# Nanobody variants against a DUF3343 domain-containing protein

The target is a DUF3343 domain-containing protein from the TACK group.

Target sequence: MERQQAVSVVKEIFECCRFIEGKNIKLMPPNADDVLSKGCQIHIDAKDDDILMDCLEKVAIGNELAMVKEGQLVILYKPLVKLG

Starting nanobody, numbered sequentially along the chain: QVQLVESGGGLVQAGGSLRLSCAASGSTYRIYSSGWYRQAPGKERELVAAITSDGITEYADSVKGRFTISRDNAKNTVYLQMNSLKPEDTAVYYCNFVFLVDGRRGPPLFQYWGKGTPVTVSS

Computed backbone of the complex, before any changes:
């Protein structure tokens, strides 16, 4: 995703998902070699917290972002392929 | 919340067979695709087999003719039948579910990974 959107989404998570701490969110810079997205990504340590997961899913839906969950790690990104 | 339950891994001799299972529960979203990836120590995770909601399958070249992916839609379960196993198939196998989530401009996809099930193929 574009950097401006990524910053906005991070702010939204802090405002709306009250169980999150700043050390648990990373704004990842663009990476041309990344398999999910070449733009910015947001990485969240969700710590198996179901309430936080529900909030992150809503944030992803509202911002039209894809989500990957692997263990405690959640990644929000804009997919390379939205093609039908 | 979505939960994935993997089973069927273990130790097997070369030439043997295993069947992996992965059941998804707790989702209210439609399944877009499901499948299996594997990761051997020191290697990147690679696709093994995938199946779409339409029944279209994809296989890694290294497993074609030996592995078969299938799905039971009533149980939200994906299976990997692994035949003629080789030591090179030794890896941790991860199931993967991709869900369609409601969106106005196209689907956000929510992707969930299993915890992984070790498969060891001995000579």
């Amino acid at each position: 995703m574009e950097r401006q959107q990524a910053v906005s989404v991070v702010k939204e998570i802090f405002e709306c998902c009250r169980f999150i701490e700043g050390k648990n969110i990373k704004l990842m810079p663009p990476n041309a070699d990344d398999v999910l997205s070449k733009g910015c990504q947001i990485h969240i340590d969700a710590k198996d917290d179901d309430i936080l997961m529900d909030c992150l899913e809503k944030v992803a839906i509202g911002n039209e972002l894809a989500m990957v969950k692997e263990g405690q790690l959640v990644i929000l990104y804009k997919p390379l392929v939205k093609l039908g | 919340q979505v939960q994935l339950v993997e089973s069927g891994g273990g130790l097997v001799q070369a030439g043997g067979s295993l069947r992996l299972s992965c059941a998804a529960s707790g989702s209210t979203y439609r399944i877009y695709s499901s499948g299996w990836y594997r990761q051997a120590p020191g290697k990147e995770r690679e696709l093994v087999a995938a199946i779409t909601s339409d029944g279209i399958t994809e296989y890694a070249d290294s497993v074609k003719g030996r592995f078969t992916i299938s799905r039971d839609n009533a149980k939200n379960t994906v299976y990997l039948q692994m035949n003629s196993l080789k030591p090179e198939d030794t890896a941790v196998y991860y199931c993967n579910f991709v869900f369609l989530v409601d969106g106005r401009r196209g689907p956000p996809l929510f992707q969930y990974w299993g915890k992984g099930t070790p498969v060891t193929v001995s000579s």

All structures and binding outcomes here come from prediction, not measurement.

## 1. Y29F, R104K, R105H

In the nanobody's CDR1, Tyr29 grazes target Glu57 and Ile61. In CDR3, Arg104 brushes target Glu64 and Arg105 has no consistent contact. The calculation disfavors this variant, so the starting design remains the parent sequence. No reliable binding pose emerges, which such faint original contacts do little to explain.

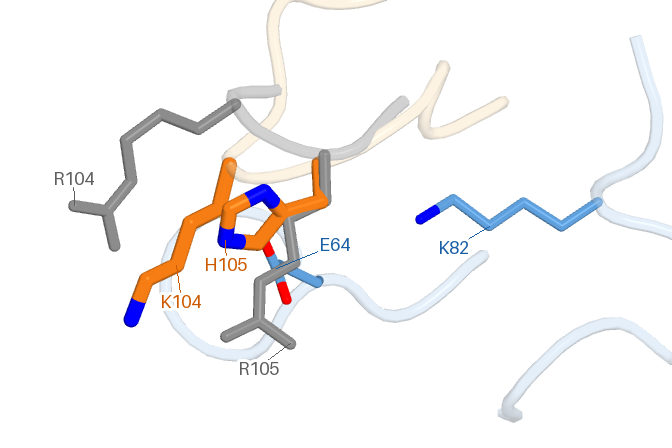
R105H and R104K overlaid on the parent pose near Glu64 and Lys82, with old side chains gray, new ones orange and target residues blue. Here and below, any dashes link polar atoms that lie close in one sampled model; the text counts only contacts that most of the models share.

## 2. Y29E, R105H, Y112E

Alongside the two peripheral positions, this variant changes CDR3 Tyr112, which hydrogen bonds to target Glu57 and rests against Met67 and Lys69. It is predicted to impair binding and is dropped. The pose becomes uncertain. Both new glutamates could be repelled by Glu57, though their effects cannot be separated.

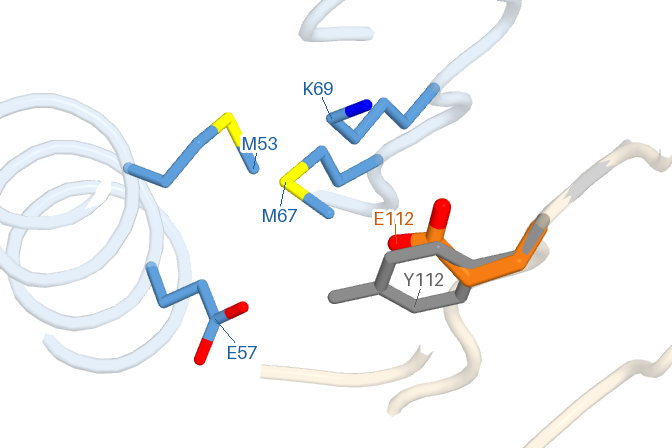
Y112E overlaid on the parent pose near target Met53, Glu57, Met67 and Lys69.

## 3. R105L, G106S, Y112F

Arg105 has no lasting contact, neighboring Gly106 skims target Lys82, and Tyr112 bonds to target Glu57. This set is disfavored by the calculation, and no dependable pose is found. Phenylalanine keeps the ring but lacks the hydroxyl, a possible cost, although either other change could contribute.

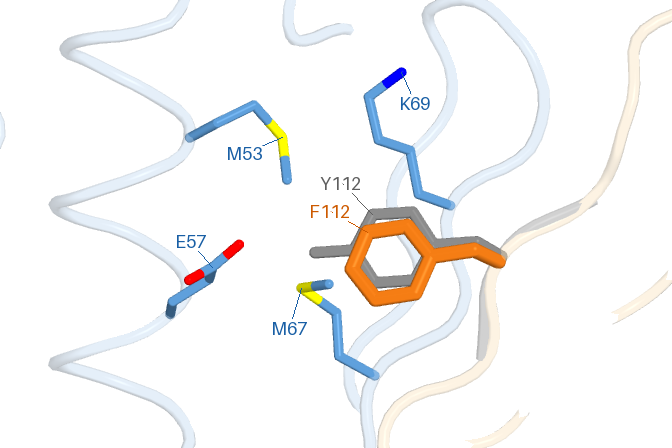
Y112F overlaid on the parent pose near target Met53, Glu57, Met67 and Lys69.

## 4. R30S, G106N, L109T

CDR1 Arg30 makes no regular contact, Gly106 only just reaches target Lys82, and CDR3 Leu109 pairs its backbone with target Met67. The calculation strongly favors the variant, which becomes the parent sequence.

Asn106 now lies against Lys82, while Thr109 keeps the backbone bond and adds contact with target Leu83. Ser30 stays off the interface, and nanobody Gln1 gains a hydrogen bond to target Asp50. Threonine suits extended strands and may steady the pairing, but the credit belongs to the set.

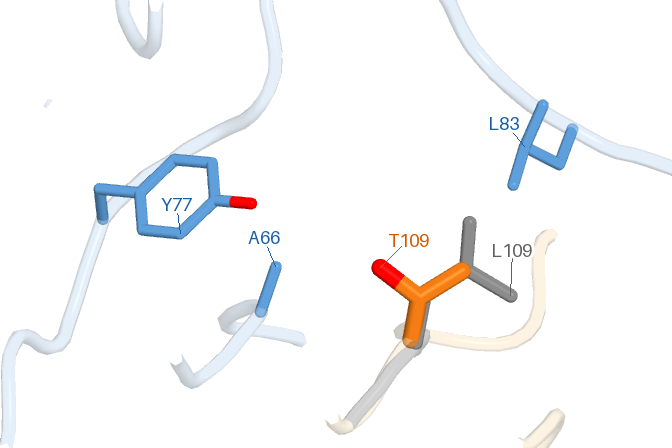
L109T beside target Ala66, Tyr77 and Leu83.

## 5. F110S

CDR3 Phe110 sits against target Glu57, Ala60 and Ile61 on a helix, and Met67 on a strand. Replacing it is predicted to impair binding severely, so it stays. The serine variant has no trustworthy pose, probably because a small polar side chain leaves this largely nonpolar patch unfilled.

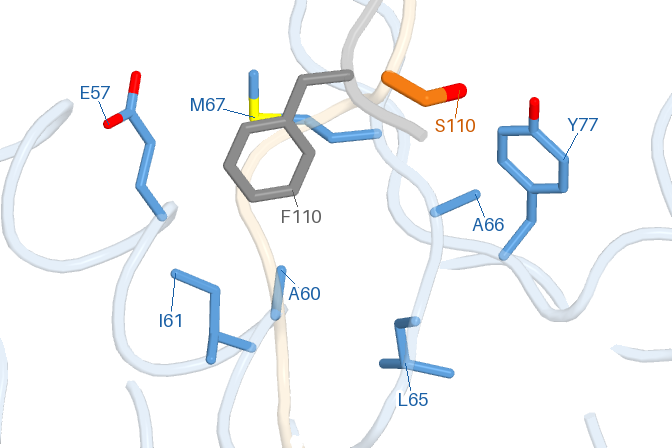
F110S overlaid on the parent pose near target Glu57, Ala60, Ile61 and Met67.

## 6. Y29V, F110W, Q111L

In the current parent, Tyr29 hydrogen bonds to target Glu57 and Phe110 spans helix and strand. CDR3 Gln111 makes backbone bonds with target Met67 and Lys69 and touches Val68. The variant is strongly disfavored by the calculation and is set aside, with no clear pose. Valine cannot supply the side-chain bond to Glu57, and tryptophan may be too bulky, but neither is tested alone.

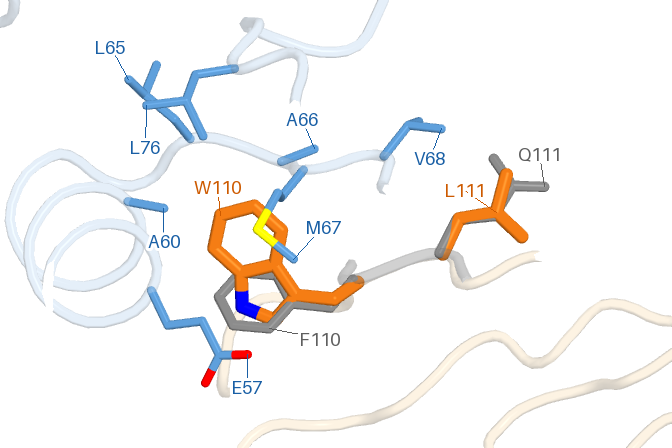
F110W and Q111L overlaid on the parent pose near target Glu57, Ala60, Met67 and Val68.

## 7. Y32D, S34T

Both positions are in CDR1, where Tyr32 leans on target Leu83 and Ser34 has no persistent contact. The pair is predicted to improve binding and is carried forward.

Neither new residue holds a contact. Nanobody Gln1 now bonds to target Asp54 and Glu57 in place of Asp50, Pro108 gains contact with target Ala66, and Thr109 loses Leu83. The benefit seems indirect, perhaps from a shift in how the nanobody sits.

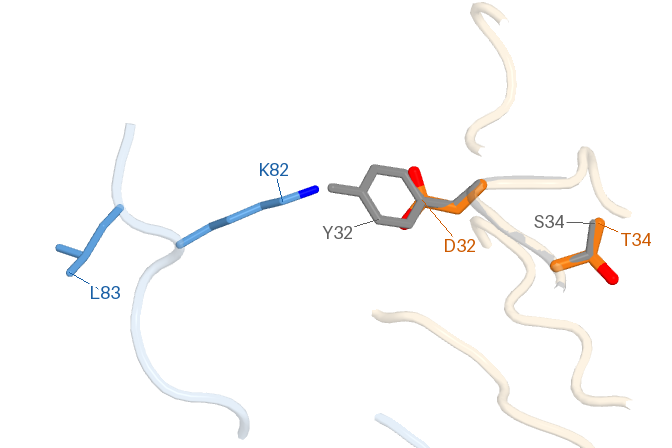
Y32D and S34T with target Lys82 and Leu83.

## 8. D32Y, D54G, T109L

Two changes restore starting residues, and the third removes the nanobody's own Asp54 in CDR2. Of the three old residues, only Thr109 consistently engages the target, through its backbone bond with Met67. The prediction is a large impairment of binding, and the parent is kept.

Leu109 preserves that bond, while Tyr32 and Gly54 make no stable contact. Gln1 loses its bond to target Glu57 and Pro108 loses target Ala66. This undoes some of the previous gains, without showing which change is responsible.

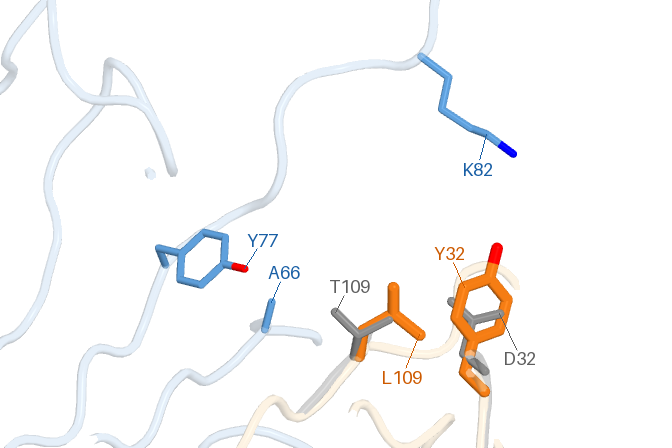
T109L and D32Y with target Ala66, Tyr77 and Lys82.

## 9. P108L, F110E

CDR3 Pro108 contacts target Glu64 and Ala66, and Phe110 covers the patch between helix and strand. The calculation heavily disfavors the pair, so neither is retained. No pose is well supported. Glutamate would put a negative charge against nonpolar groups and near target Glu57, which could mask any effect of Leu108.

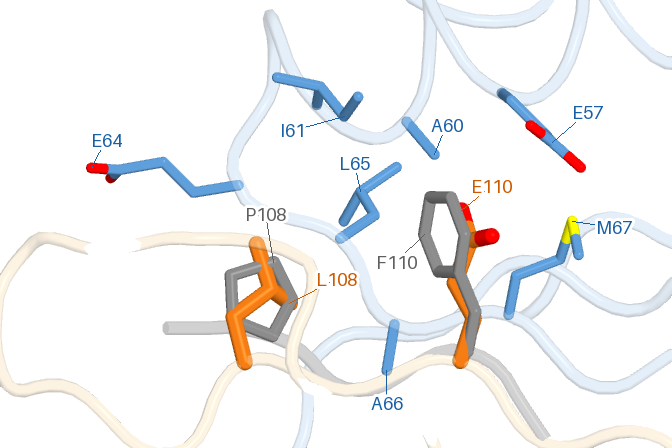
F110E and P108L overlaid on the parent pose near target Glu57, Ile61, Glu64, Ala66 and Met67.

## 10. Y112K

Tyr112 bonds to target Glu57 while lying along Met67 and Lys69. On its own, this change is predicted to impair binding sharply and is discarded. The model cannot place the nanobody reliably. Lysine might pair with Glu57, but it gives up the flat ring and brings positive charge toward Lys69, so a complementary charge seems insufficient.

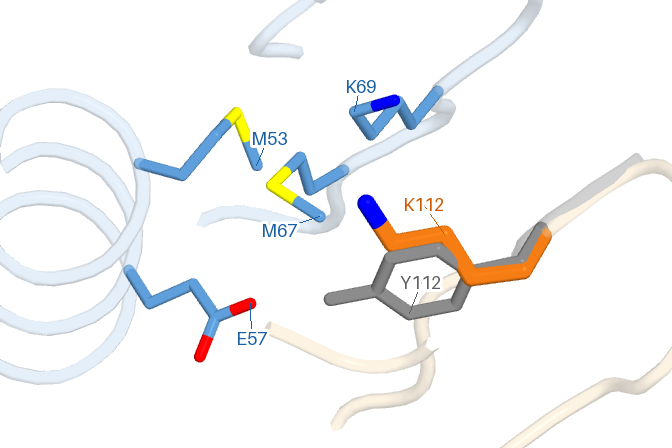
Y112K overlaid on the parent pose near target Met53, Glu57, Met67 and Lys69.

## 11. D32E, T109K, F110L

Asp32 is off the interface, Thr109 pairs with the backbone of target Met67, and Phe110 contacts both that residue and the helix. This combination is strongly disfavored by the calculation and goes no further. Its pose is unresolved. Leucine is hydrophobic but may not fill the ring's space, and Lys109 could be unwelcome near target Lys82.

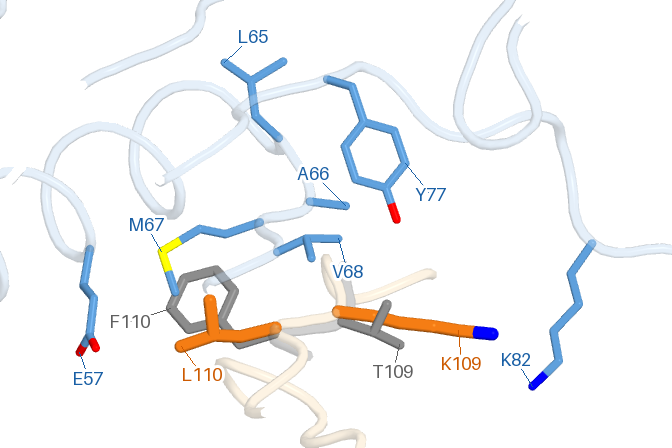
F110L and T109K overlaid on the parent pose near target Glu57, Ala66, Met67 and Lys82.

## 12. F110Y

This adds just a hydroxyl to the ring lying against target Glu57, Ala60, Ile61 and Met67. Binding is predicted to be greatly impaired, so Phe110 remains. No convincing pose survives. The site apparently lacks room or a bonding partner for the hydroxyl, suggesting that aromatic character alone is not enough.

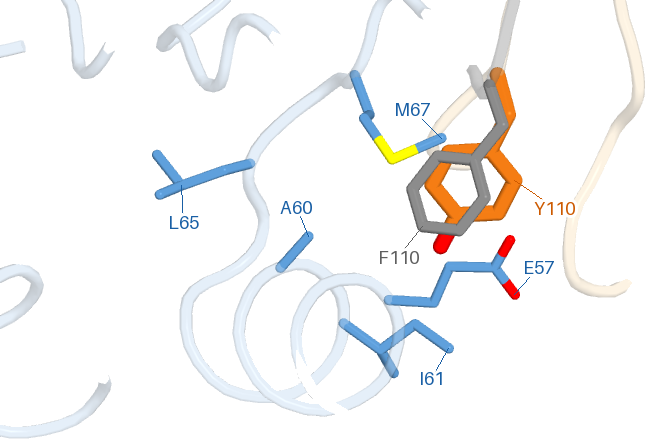
F110Y overlaid on the parent pose near target Glu57, Ala60, Ile61, Leu65 and Met67.

## 13. P108I

Pro108 rests on target Glu64 and Ala66, just before the paired stretch of CDR3. The calculation strongly favors this single change, giving a new parent sequence.

Ile108 nestles against target Ile61, Glu64 and Leu65. Nanobody Arg104 now contacts target Gly62, and both Arg104 and Arg105 gain backbone hydrogen bonds to Glu64. The branched hydrophobic side chain probably extends the nonpolar contact beside Phe110, while removing proline's constraint may let the loop settle closer.

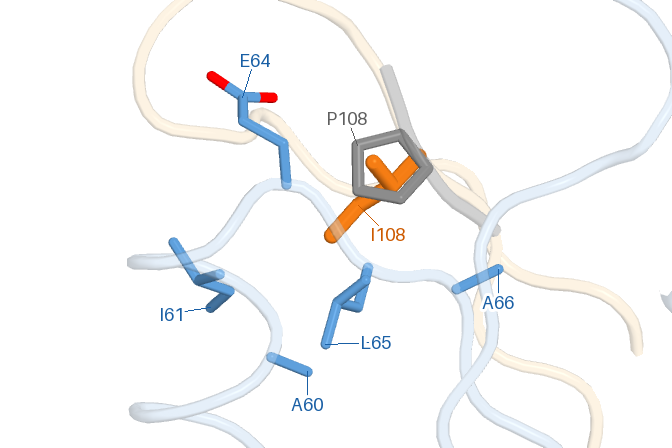
P108I among target Ala60, Ile61, Glu64, Leu65 and Ala66.

## 14. Y112L

Tyr112 still hydrogen bonds to target Glu57 and lies against Met67 and Lys69. The change is predicted to impair binding substantially and is not adopted. There is no reliable pose. Leucine offers nonpolar surface but neither ring nor hydroxyl, and the variants at this position together suggest that both matter.

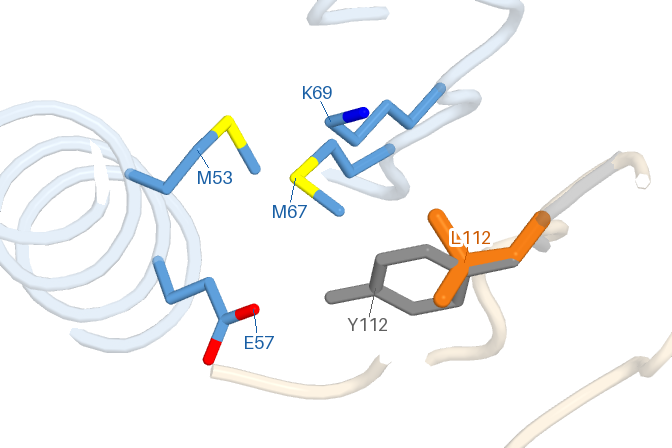
Y112L overlaid on the parent pose near target Met53, Glu57, Met67 and Lys69.

## 15. F110R

Phe110 contacts the acidic target Glu57 as well as nonpolar Ala60, Ile61 and Met67. Arginine here is heavily disfavored by the calculation, leaving the parent unchanged. The complex has no well-defined arrangement. Any attraction to Glu57 seems too small to pay for burying a charge and losing the ring's fit.

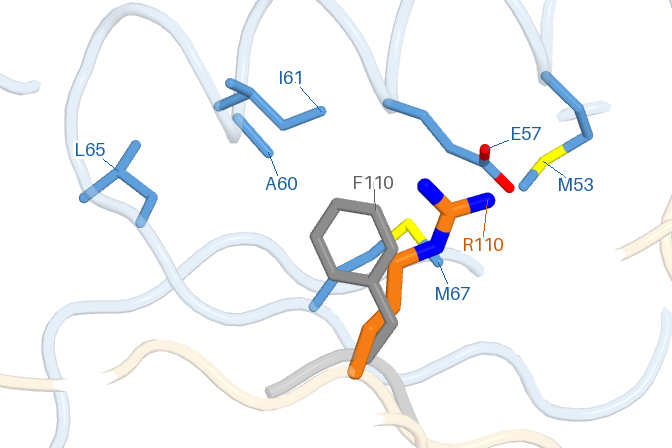
F110R overlaid on the parent pose near target Glu57, Ala60, Ile61 and Met67.

## 16. R104Y, N106P, I108P

Arg104 touches target Gly62, and both it and Asn106 make backbone hydrogen bonds to target Glu64. Ile108 contacts target Ile61, Glu64 and Leu65. A major impairment of binding is predicted, and the variant is dropped.

Its pose is uncertain. Restoring Pro108 reverses a known predicted gain, but earlier parents docked with that proline, so the other changes probably contribute. Pro106 has no backbone NH and may distort the loop.

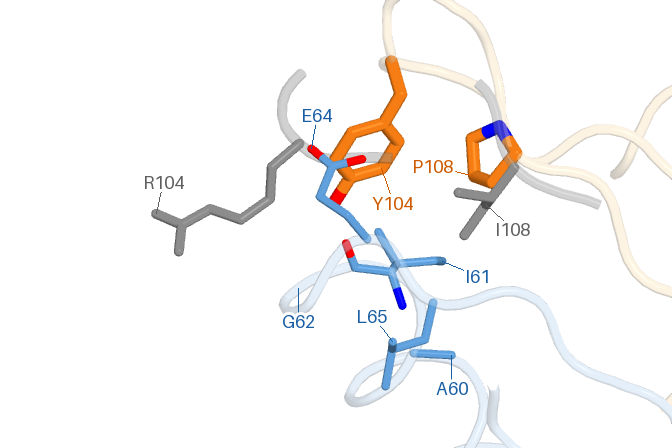
I108P and R104Y overlaid on the parent pose near target Ile61, Gly62, Glu64 and Leu65.

## 17. Y29Q, R104W, F110I

Tyr29 bonds to target Glu57, Arg104 meets target Gly62 and Glu64, and Phe110 bridges helix and strand. The calculation strongly disfavors these changes, and the parent stands. No credible pose is found. Losing Phe110 is a likely cause given the single changes there, though Gln29 and Trp104 may add to it.

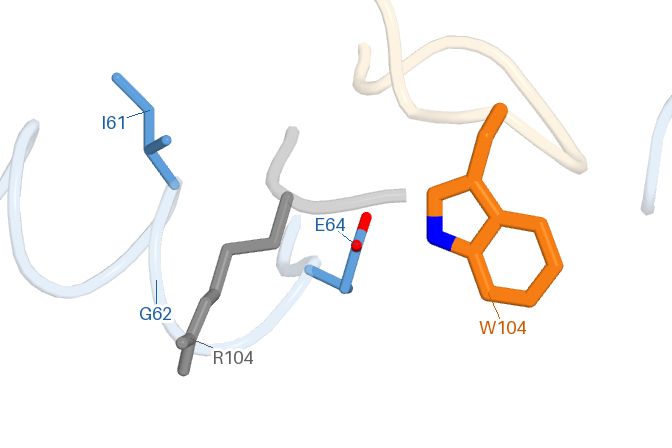
R104W overlaid on the parent pose near target Ile61, Gly62 and Glu64.

## What this target wants from a binder

The best design is variant 13, carrying R30S, Y32D, S34T, G106N, P108I and L109T. It has a confidently modelled interface and is predicted to bind far better than the start.

Final sequence: QVQLVESGGGLVQAGGSLRLSCAASGSTYSIDSTGWYRQAPGKERELVAAITSDGITEYADSVKGRFTISRDNAKNTVYLQMNSLKPEDTAVYYCNFVFLVDGRRNPITFQYWGKGTPVTVSS

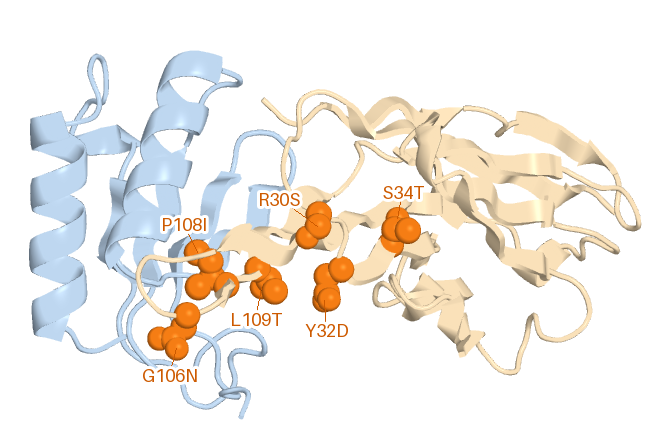
The whole final complex, with the target pale blue, the nanobody pale orange and changed side chains as orange spheres.

The predictions favor an extended nanobody segment in which Thr109, Gln111 and Trp113 pair their backbones with target Met67 and Lys69. Three side chains have the clearest support: hydrophobic Ile108 against target Ile61 and Leu65, Phe110's unsubstituted ring between the helix and Met67, and Tyr112's ring and hydroxyl across Met67, Lys69 and Glu57.

Around this core, the modelled nanobody meets acidic target residues with polar partners: Gln1 with Asp54 and Glu57, Tyr29 with Glu57, Arg45 with Glu70, and residues 104 to 106 with Glu64. The other five retained changes are favored only in groups, so their individual value is unknown.

The calculations argue against proline at 108 and against replacing Phe110 or Tyr112. Even tyrosine at 110 is disfavored, as are positive charges at 110 or 112 despite nearby target Glu57.